# Fitting an antibody Fv to a charged helical site on a DUF3227 protein

A surface covered in charged side chains poses an awkward problem for a binder. Glutamate and arginine are already well solvated, so burying them costs energy unless a suitable partner is waiting. The helical site studied here, on a DUF3227 domain-containing protein from Candidatus Bathyarchaeota archaeon, was rich in glutamate, with arginines interspersed and a single leucine. All structures and binding outcomes below were predicted by computer, and none was measured in an experiment.

Target sequence: MGRDPFEVFWEDPGAFYRELERVFGVGAKVLIKLLVSRINSEFGLNMSSERFVELMQRGDESSVEEIRSFLTKIAESCRGKGGNI

Starting Fv: VH: DVQLQESGPSLVKPSQTLSLTCSVTGDSVSSRRRSWIRKFPGNRLEYMGYVDRNGNTYYNPSLKSRISITRDTSKNQYYLDLNSVTTEDTATYYCANLSRRYWGQGTLVTVSA VL: DIVLTQSPATLSVTPGNSVSLSCRASQSVKSFLHWYQQKSHESPRLLIKYADDLESGIPSRFRGRGRGTRFRLSINSVETEDFGMYFCQQEESKLPTFGGGTKLEIK

The predicted pose of the binder on its target:
Amino acid sequence: MGRDPFEVFWEDPGAFYRELERVFGVGAKVLIKLLVSRINSEFGLNMSSERFVELMQRGDESSVEEIRSFLTKIAESCRGKGGNI
Amino acid sequence: DVQLQESGPSLVKPSQTLSLTCSVTGDSVSSRRRSWIRKFPGNRLEYMGYVDRNGNTYYNPSLKSRISITRDTSKNQYYLDLNSVTTEDTATYYCANLSRRYWGQGTLVTVSA
Amino acid sequence: DIVLTQSPATLSVTPGNSVSLSCRASQSVKSFLHWYQQKSHESPRLLIKYADDLESGIPSRFRGRGRGTRFRLSINSVETEDFGMYFCQQEESKLPTFGGGTKLEIK
Repeated sequence: MGRDPFEVFWEDPGAFYRELERVFGVGAKVLIKLLVSRINSEFGLNMSSERFVELMQRGDESSVEEIRSFLTKIAESCRGKGGNI
Repeated sequence: DVQLQESGPSLVKPSQTLSLTCSVTGDSVSSRRRSWIRKFPGNRLEYMGYVDRNGNTYYNPSLKSRISITRDTSKNQYYLDLNSVTTEDTATYYCANLSRRYWGQGTLVTVSA
Repeated sequence: DIVLTQSPATLSVTPGNSVSLSCRASQSVKSFLHWYQQKSHESPRLLIKYADDLESGIPSRFRGRGRGTRFRLSINSVETEDFGMYFCQQEESKLPTFGGGTKLEIK
């Protein structure tokens, strides 16, 4: 595990999820859902936490594109927030 | 911007092979999964199959013995061949990328004697 | 194959009124259900992805909801440009399938 976690997540969210699940067991799902809920609250987004876990578990081309779209929305929200404080 | 454009004959005789081309602009044909979808008279849509980034194919089981999807990276195109057509293959054919939800304009192919 | 059943087959509405379209799946598709609009002589246009995520550039009068086997598309205060065909599509299975469509027409 010598790679940047963000780089692994961006390239292969399914592999990232499977490693998280290997370490945390069923807790991996709960952890990801909590993280998505926090991101939604912090950045005013509305990604379903259940859907996000499903996208990660599936890991196919369209799921990865959807995950990357969500990450892009976070980045856009960060630019907007940075302008105020 | 990515554009998908279908081309090929509008009329094909029964028992012949229907051959269509999808020209891709704004993206490499080998960078994503490339699909064919058709819409029958009466508005029923049917997913036909894909060729993926690695050149692997998947075909609707109902078409498996008749369908071939190929690509040519040097022309940035991918192709549909549907063998042994009947009048029931009359439809509007779309090339598509469902992971990005892009559809071509569609081309009507009529199968008639 | 996962069968998607759309109802009603035709829905007549006066502009300004609101409507709701139904899509029922023969087995759970989780949230992997998308909604398209298709007008005469046009290609399908994505409205809603993953049951409830409004596609960029689509008016906010469109709203999707549902999960599992039951999904709805709502159009609040229908406008004249909204008339046409509406399809649901699932991508839970390896073979994507489509609903039979709902025709939205002027009353």

Binder residues are labelled HC for the heavy chain or LC for the light chain, and numbering runs sequentially along each chain.

In the starting model, the HC loops met target E61, S62 and E65, while the LC covered target E50, R51, E54, L55, R58, S62 and E66. A script chose the mutations. Each round was built on and compared with the reference, meaning the best design up to that point.

## Round 1: LC E91D

LC E91, in CDR-L3, made a backbone hydrogen bond with target R58 and a hydrogen bond with target S62, but its carboxylate lay near target D60. Shortening it to aspartate was predicted to strengthen binding, and the variant became the reference.

LC D91 kept the backbone bond and formed a salt bridge with target R58, while the S62 bond and the close approach to D60 disappeared. Neighbouring LC E92 lost its own bonds to that arginine. The shorter acid probably reached the positive partner while avoiding the negative one.

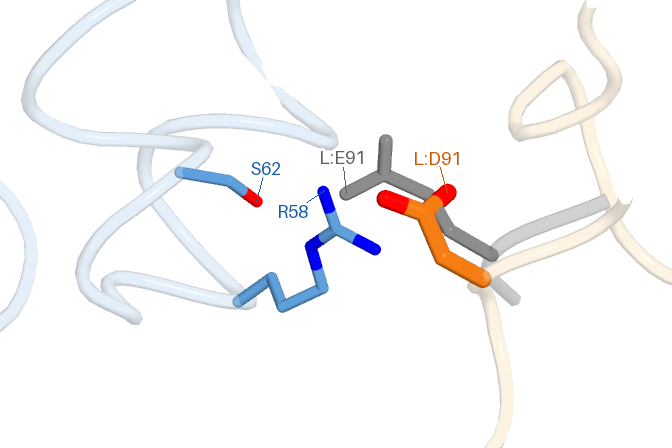
LC E91D with target R58 and S62, showing the old side chain in gray, the new one in orange and target residues in blue. These views use one predicted model apiece and draw its polar contacts as dashes; only those that persist from model to model count as bonds in the text.

## Round 2: HC R101S

In the new reference, HC R101 of CDR-H3 formed a salt bridge with target E66. Serine left predicted binding essentially unchanged and was not carried forward.

HC S101 had no lasting contact with the target. The lost bridge was apparently worth little, as is common when an ion pair competes with water.

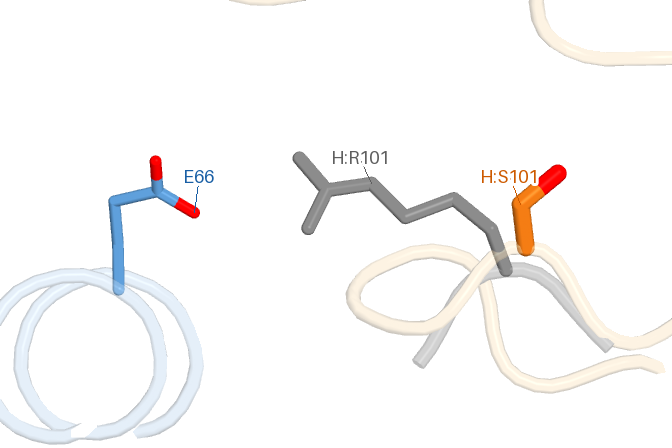
HC R101S beside target E66.

## Round 3: LC Y50R

LC Y50, in CDR-L2, lay against target R51, L55 and E66 and made a backbone hydrogen bond with R51. Arginine here was predicted to weaken binding sharply, so tyrosine stayed.

The variant could not be placed reliably on the target. Although arginine might have paired with target E66, it presumably could not replace a flat ring against the leucine.

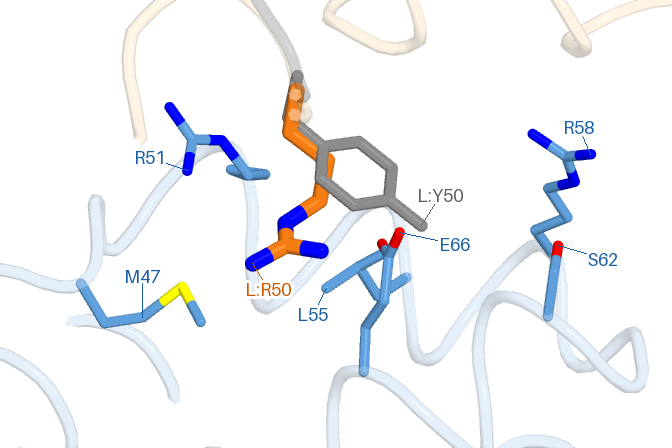
LC Y50R among target M47, R51, L55, R58, S62 and E66.

## Round 4: LC F32Y

The ring of LC F32, in CDR-L1, rested on target E54 and R58. Adding a hydroxyl brought a large predicted loss of binding, and the mutation was dropped.

No dependable bound structure emerged. The ring may have occupied a space with neither room nor a hydrogen-bonding partner for the extra group.

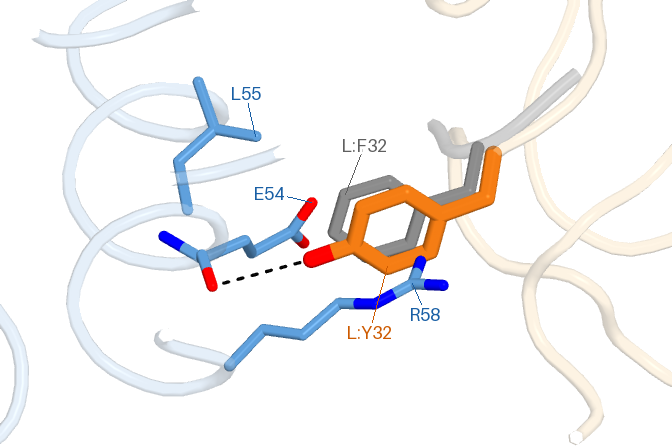
LC F32Y with target E54, L55 and R58.

## Round 5: LC K30L

LC K30, also in CDR-L1, lay along target E54. Leucine was predicted to weaken binding, and the reference was retained.

LC L30 still touched the glutamate, so contact alone was not enough. Lysine's positive charge may have helped near this acidic patch even without a salt bridge.

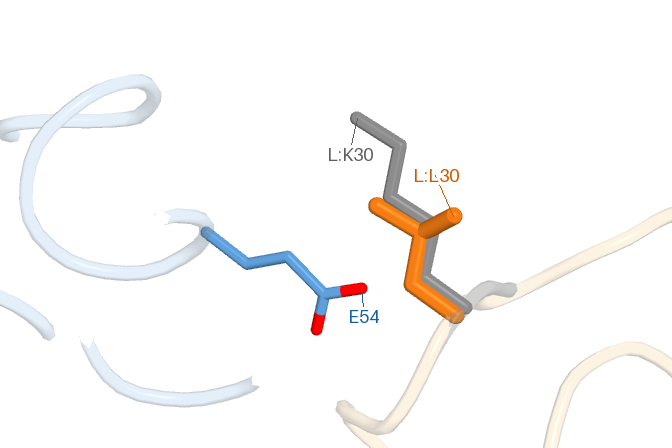
LC K30L next to target E54.

## Round 6: LC F32H

Histidine replaced the LC F32 ring that contacted target E54 and R58. Predicted binding fell steeply, and phenylalanine was kept.

The model found no convincing arrangement of the complex. A smaller, more polar ring was probably a poor cover for the hydrocarbon portions of those target side chains.

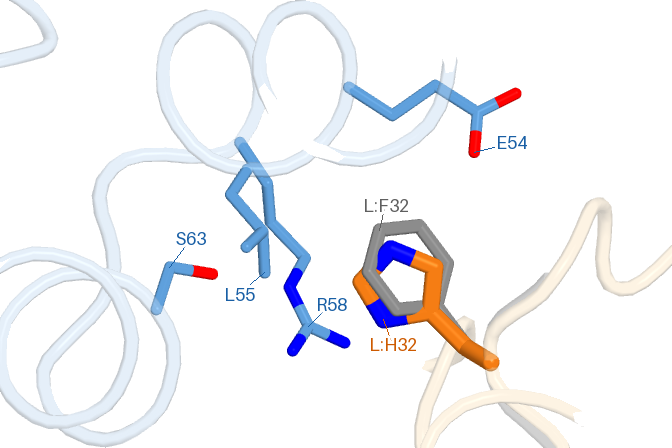
LC F32H laid onto the earlier design's pose, with target E54, L55, R58 and S63.

## Round 7: LC D91Y

LC D91 held target R58 through a salt bridge and a backbone hydrogen bond. With tyrosine in its place, binding was predicted to be much weaker, and aspartate remained.

The binding mode became uncertain. Tyrosine removed the charge and added bulk, and either change could have disrupted the pairing with the arginine.

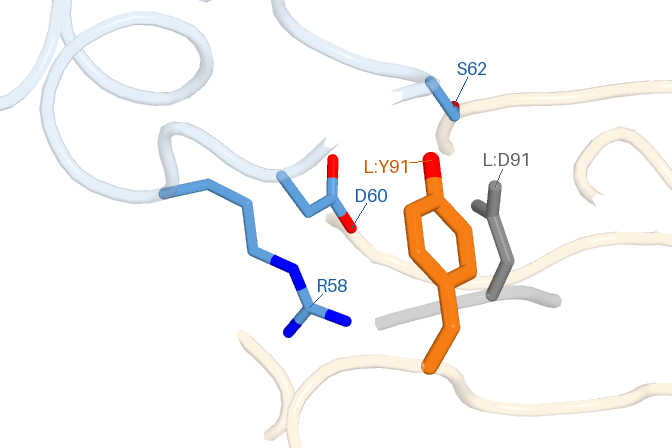
LC D91Y with target R58, D60 and S62.

## Round 8: LC Y50E

Glutamate took the place of LC Y50, the ring lying on target R51, L55 and E66. This was predicted to weaken binding greatly and was discarded.

No reliable pose was obtained. An acid could have been repelled by target E66, but since arginine had also fared badly, loss of the tyrosine's shape and packing was the simpler explanation.

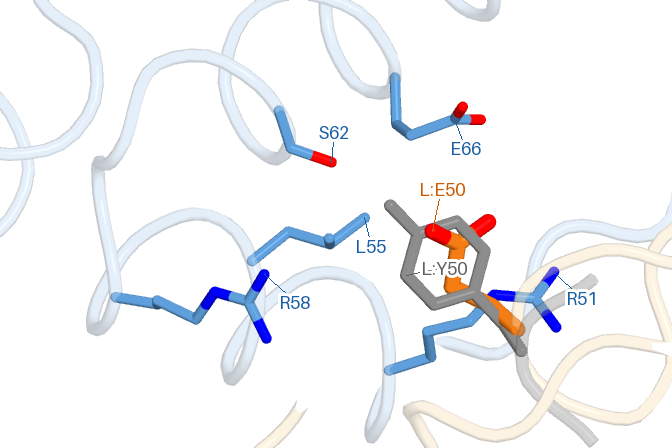
LC Y50E among target R51, L55, R58, S62 and E66.

## Round 9: HC R101A and LC D53N

HC R101 was salt-bridged to target E66, while LC D53, in CDR-L2, touched target R51 and sat near the like charge of E66. Together, the two mutations were predicted to weaken binding, and neither was kept.

HC A101 made no persistent contact, LC N53 only grazed target R51 and E66, and framework residue LC K49 stopped packing against E66. The neutral result of HC R101S cast some suspicion on LC D53N, but that mutation was never tested alone. Removing an apparent repulsion had not been enough to improve this pair.

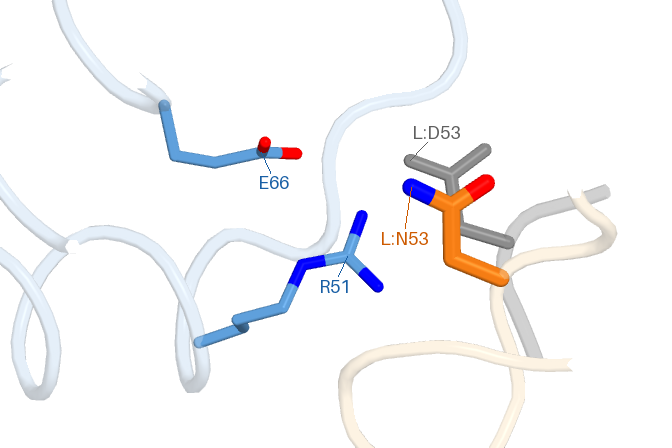
LC D53N with target R51 and E66.

## Round 10: LC E92T

Since round 1, LC E92 in CDR-L3 had made only glancing contact with target R58. Threonine was predicted to strengthen binding, and this design became the reference.

LC T92 was equally marginal to the interface, but LC Y50 gained a hydrogen bond to target R58. The benefit may have been indirect: removing a spare acid could have let the arginine settle differently, or eased repulsion from the acidic target surface.

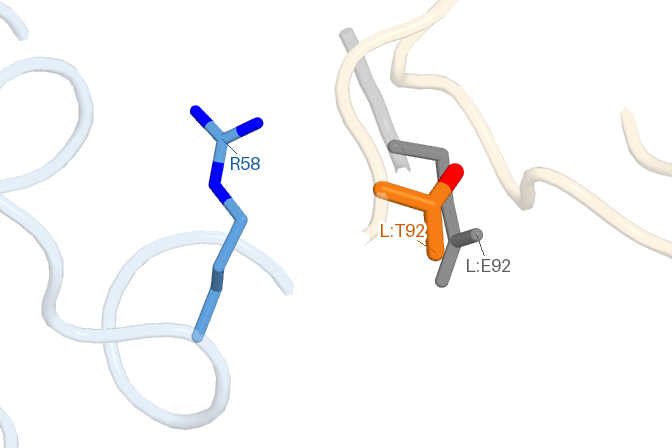
LC E92T near target R58.

## Round 11: LC K30S

LC K30 still lay against target E54 when it was shortened to serine. The predicted weakening was severe, and lysine stayed.

The variant had no well-defined position on the target. Leucine had given up the charge at a smaller cost, albeit in an earlier reference, which suggested that both charge and side-chain length mattered.

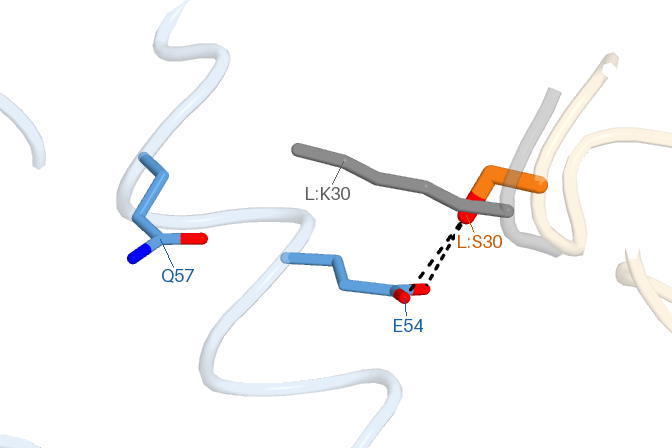
LC K30S with target E54 and Q57.

## Round 12: LC F32W

In this reference, LC F32 contacted target L55 as well as E54 and R58. Enlarging it to tryptophan was predicted to weaken binding drastically, and the change was rejected.

No trustworthy complex was modelled. The indole was probably too large, which, alongside the tyrosine and histidine results, pointed to a closely fitted space.

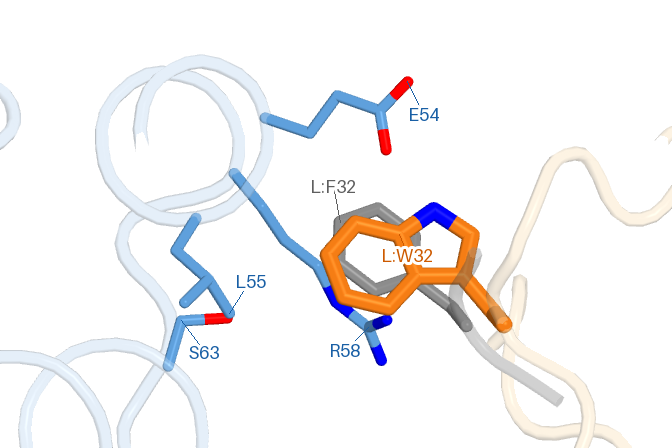
LC F32W with target E54, L55, R58 and S63.

## Round 13: LC S31A

LC S31, in CDR-L1, hydrogen-bonded to target E54 through side-chain and backbone interactions. Alanine made no appreciable difference to predicted binding, and the reference stood.

LC A31 merely brushed the glutamate. The serine's bonds may have been worth little more than the bonds to water that they replaced.

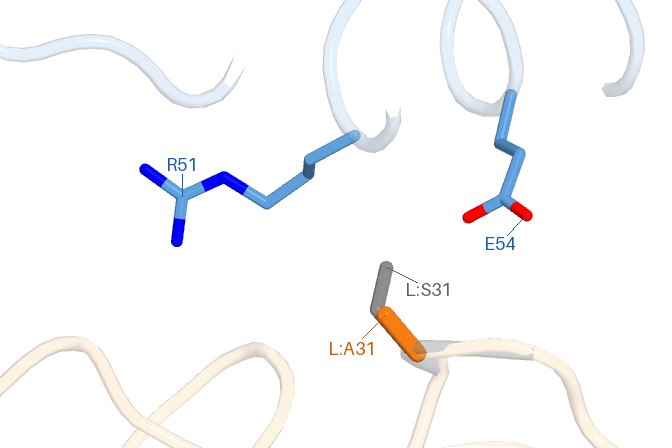
LC S31A with target R51 and E54.

## Round 14: HC R100K

HC R100, in CDR-H3, lay against target E65 and formed a salt bridge with it. Binding was predicted to be about the same with lysine, which was not adopted.

HC K100 preserved both the packing and the bridge, although HC S99 lost a hydrogen bond to target E65. Either long, positive side chain seemed adequate.

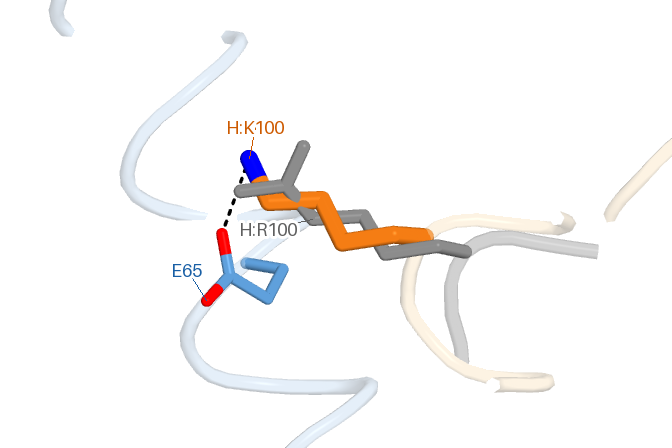
HC R100K facing target E65.

## Round 15: LC Y50W

LC Y50 now hydrogen-bonded to target R58 and S62 while covering R51, L55 and E66. Tryptophan was predicted to weaken binding substantially, so the reference was unchanged.

LC W50 covered the same residues but lacked the hydrogen bonds, and LC F32 lost contact with target L55. Aromatic character alone was apparently insufficient. The hydroxyl was gone, and the larger ring may have disturbed the neighbouring phenylalanine.

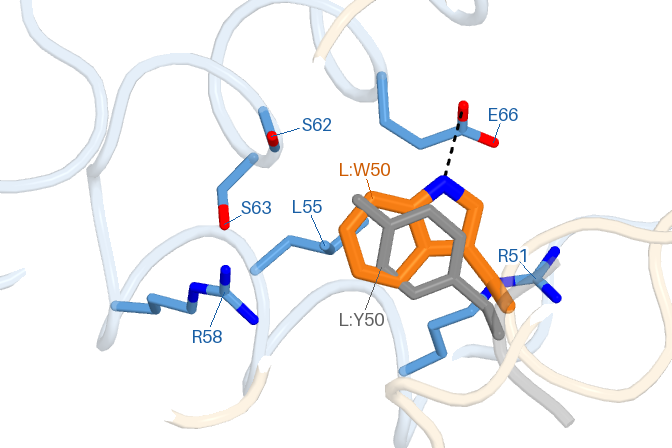
LC Y50W among target R51, L55, R58, S62, S63 and E66.

## Round 16: HC R53K and HC R101F

HC R53, in CDR-H2, had no stable contact with the target, and HC R101 by now only skimmed target S62. The pair of mutations was predicted to strengthen binding, and both entered the reference.

Neither new side chain engaged the target steadily, and HC S99 lost its hydrogen bond to target E65. The contacts did not explain the gain, and it could not be assigned to either mutation.

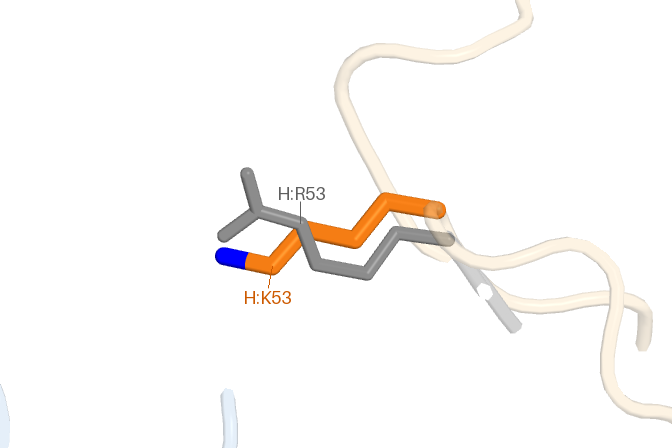
HC R53K, with no target residue close enough to be drawn.

## Round 17: LC F32L

Leucine was substituted for LC F32, which lay across target E54, L55 and R58. A large drop in predicted binding followed, and phenylalanine was retained.

The model could not settle on a bound pose. Hydrophobicity alone seemed insufficient, and all the replacements tried here were consistent with a need for a flat, nonpolar ring of phenylalanine's size.

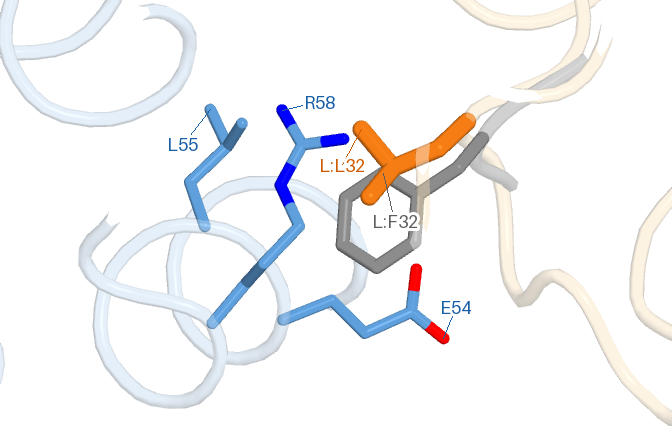
LC F32L laid onto the earlier design's pose, with target E54, L55 and R58.

## Round 18: LC S31A

The alanine mutation was repeated in the updated reference, where LC S31 still hydrogen-bonded to target E54. Predicted binding again held level, and serine was left in place.

LC A31 made only faint contact with target R51 and E54. The agreement with round 13 supported the inference that the hydroxyl was dispensable.

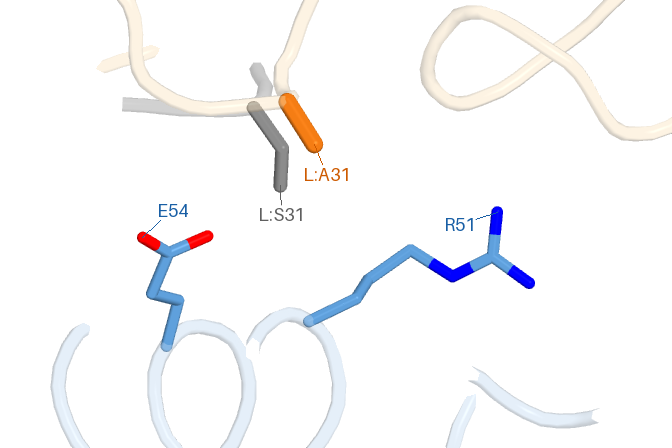
LC S31A in the updated reference, with target R51 and E54.

## The final design and what this target wants

The best design came from round 16 and carried LC E91D, LC E92T, HC R53K and HC R101F. It was predicted to bind far more strongly than the starting Fv, with moderate confidence in the modelled interface.

Final Fv: VH: DVQLQESGPSLVKPSQTLSLTCSVTGDSVSSRRRSWIRKFPGNRLEYMGYVDKNGNTYYNPSLKSRISITRDTSKNQYYLDLNSVTTEDTATYYCANLSRFYWGQGTLVTVSA VL: DIVLTQSPATLSVTPGNSVSLSCRASQSVKSFLHWYQQKSHESPRLLIKYADDLESGIPSRFRGRGRGTRFRLSINSVETEDFGMYFCQQDTSKLPTFGGGTKLEIK

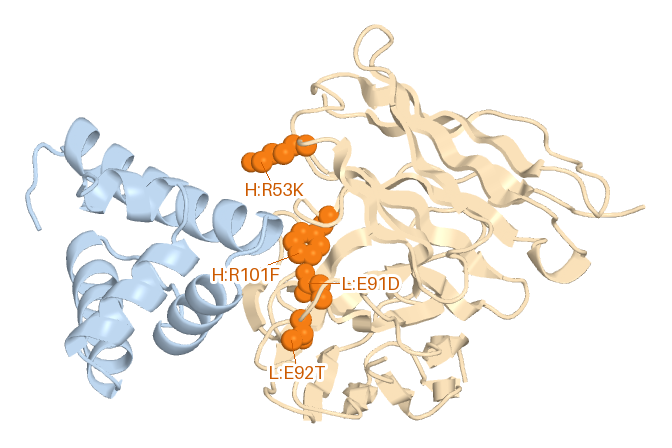
The whole final complex, with the target in pale blue, the binder in pale orange and the side chains that differ from the start as orange spheres.

The predictions favored a closely fitted aromatic pair around target L55 and R58: phenylalanine at LC 32 and tyrosine at LC 50, hydrogen-bonded to R58. Beside them, they favored a short acid at LC 91 to pair with R58, threonine over a second acid at LC 92, and a long, positive side chain at LC 30 against target E54.

Elsewhere the predictions were more permissive. HC 100 accepted arginine or lysine opposite target E65, LC 31 accepted alanine, and HC 101 did not need its arginine. Salt bridges from HC R32 to target E65, LC K49 to E66, LC D52 to R51 and LC R67 to E54 were present in the final model but never tested by mutation, as were the contacts of HC R33 and S99 with target E61.

The changes to avoid, according to the predictions, were altering the size or polarity of either ring, putting a bulky neutral residue at LC 91, and replacing the lysine at LC 30 with a shorter, uncharged side chain. Despite all the charge on this site, predicted binding depended heavily on the fit of two uncharged rings.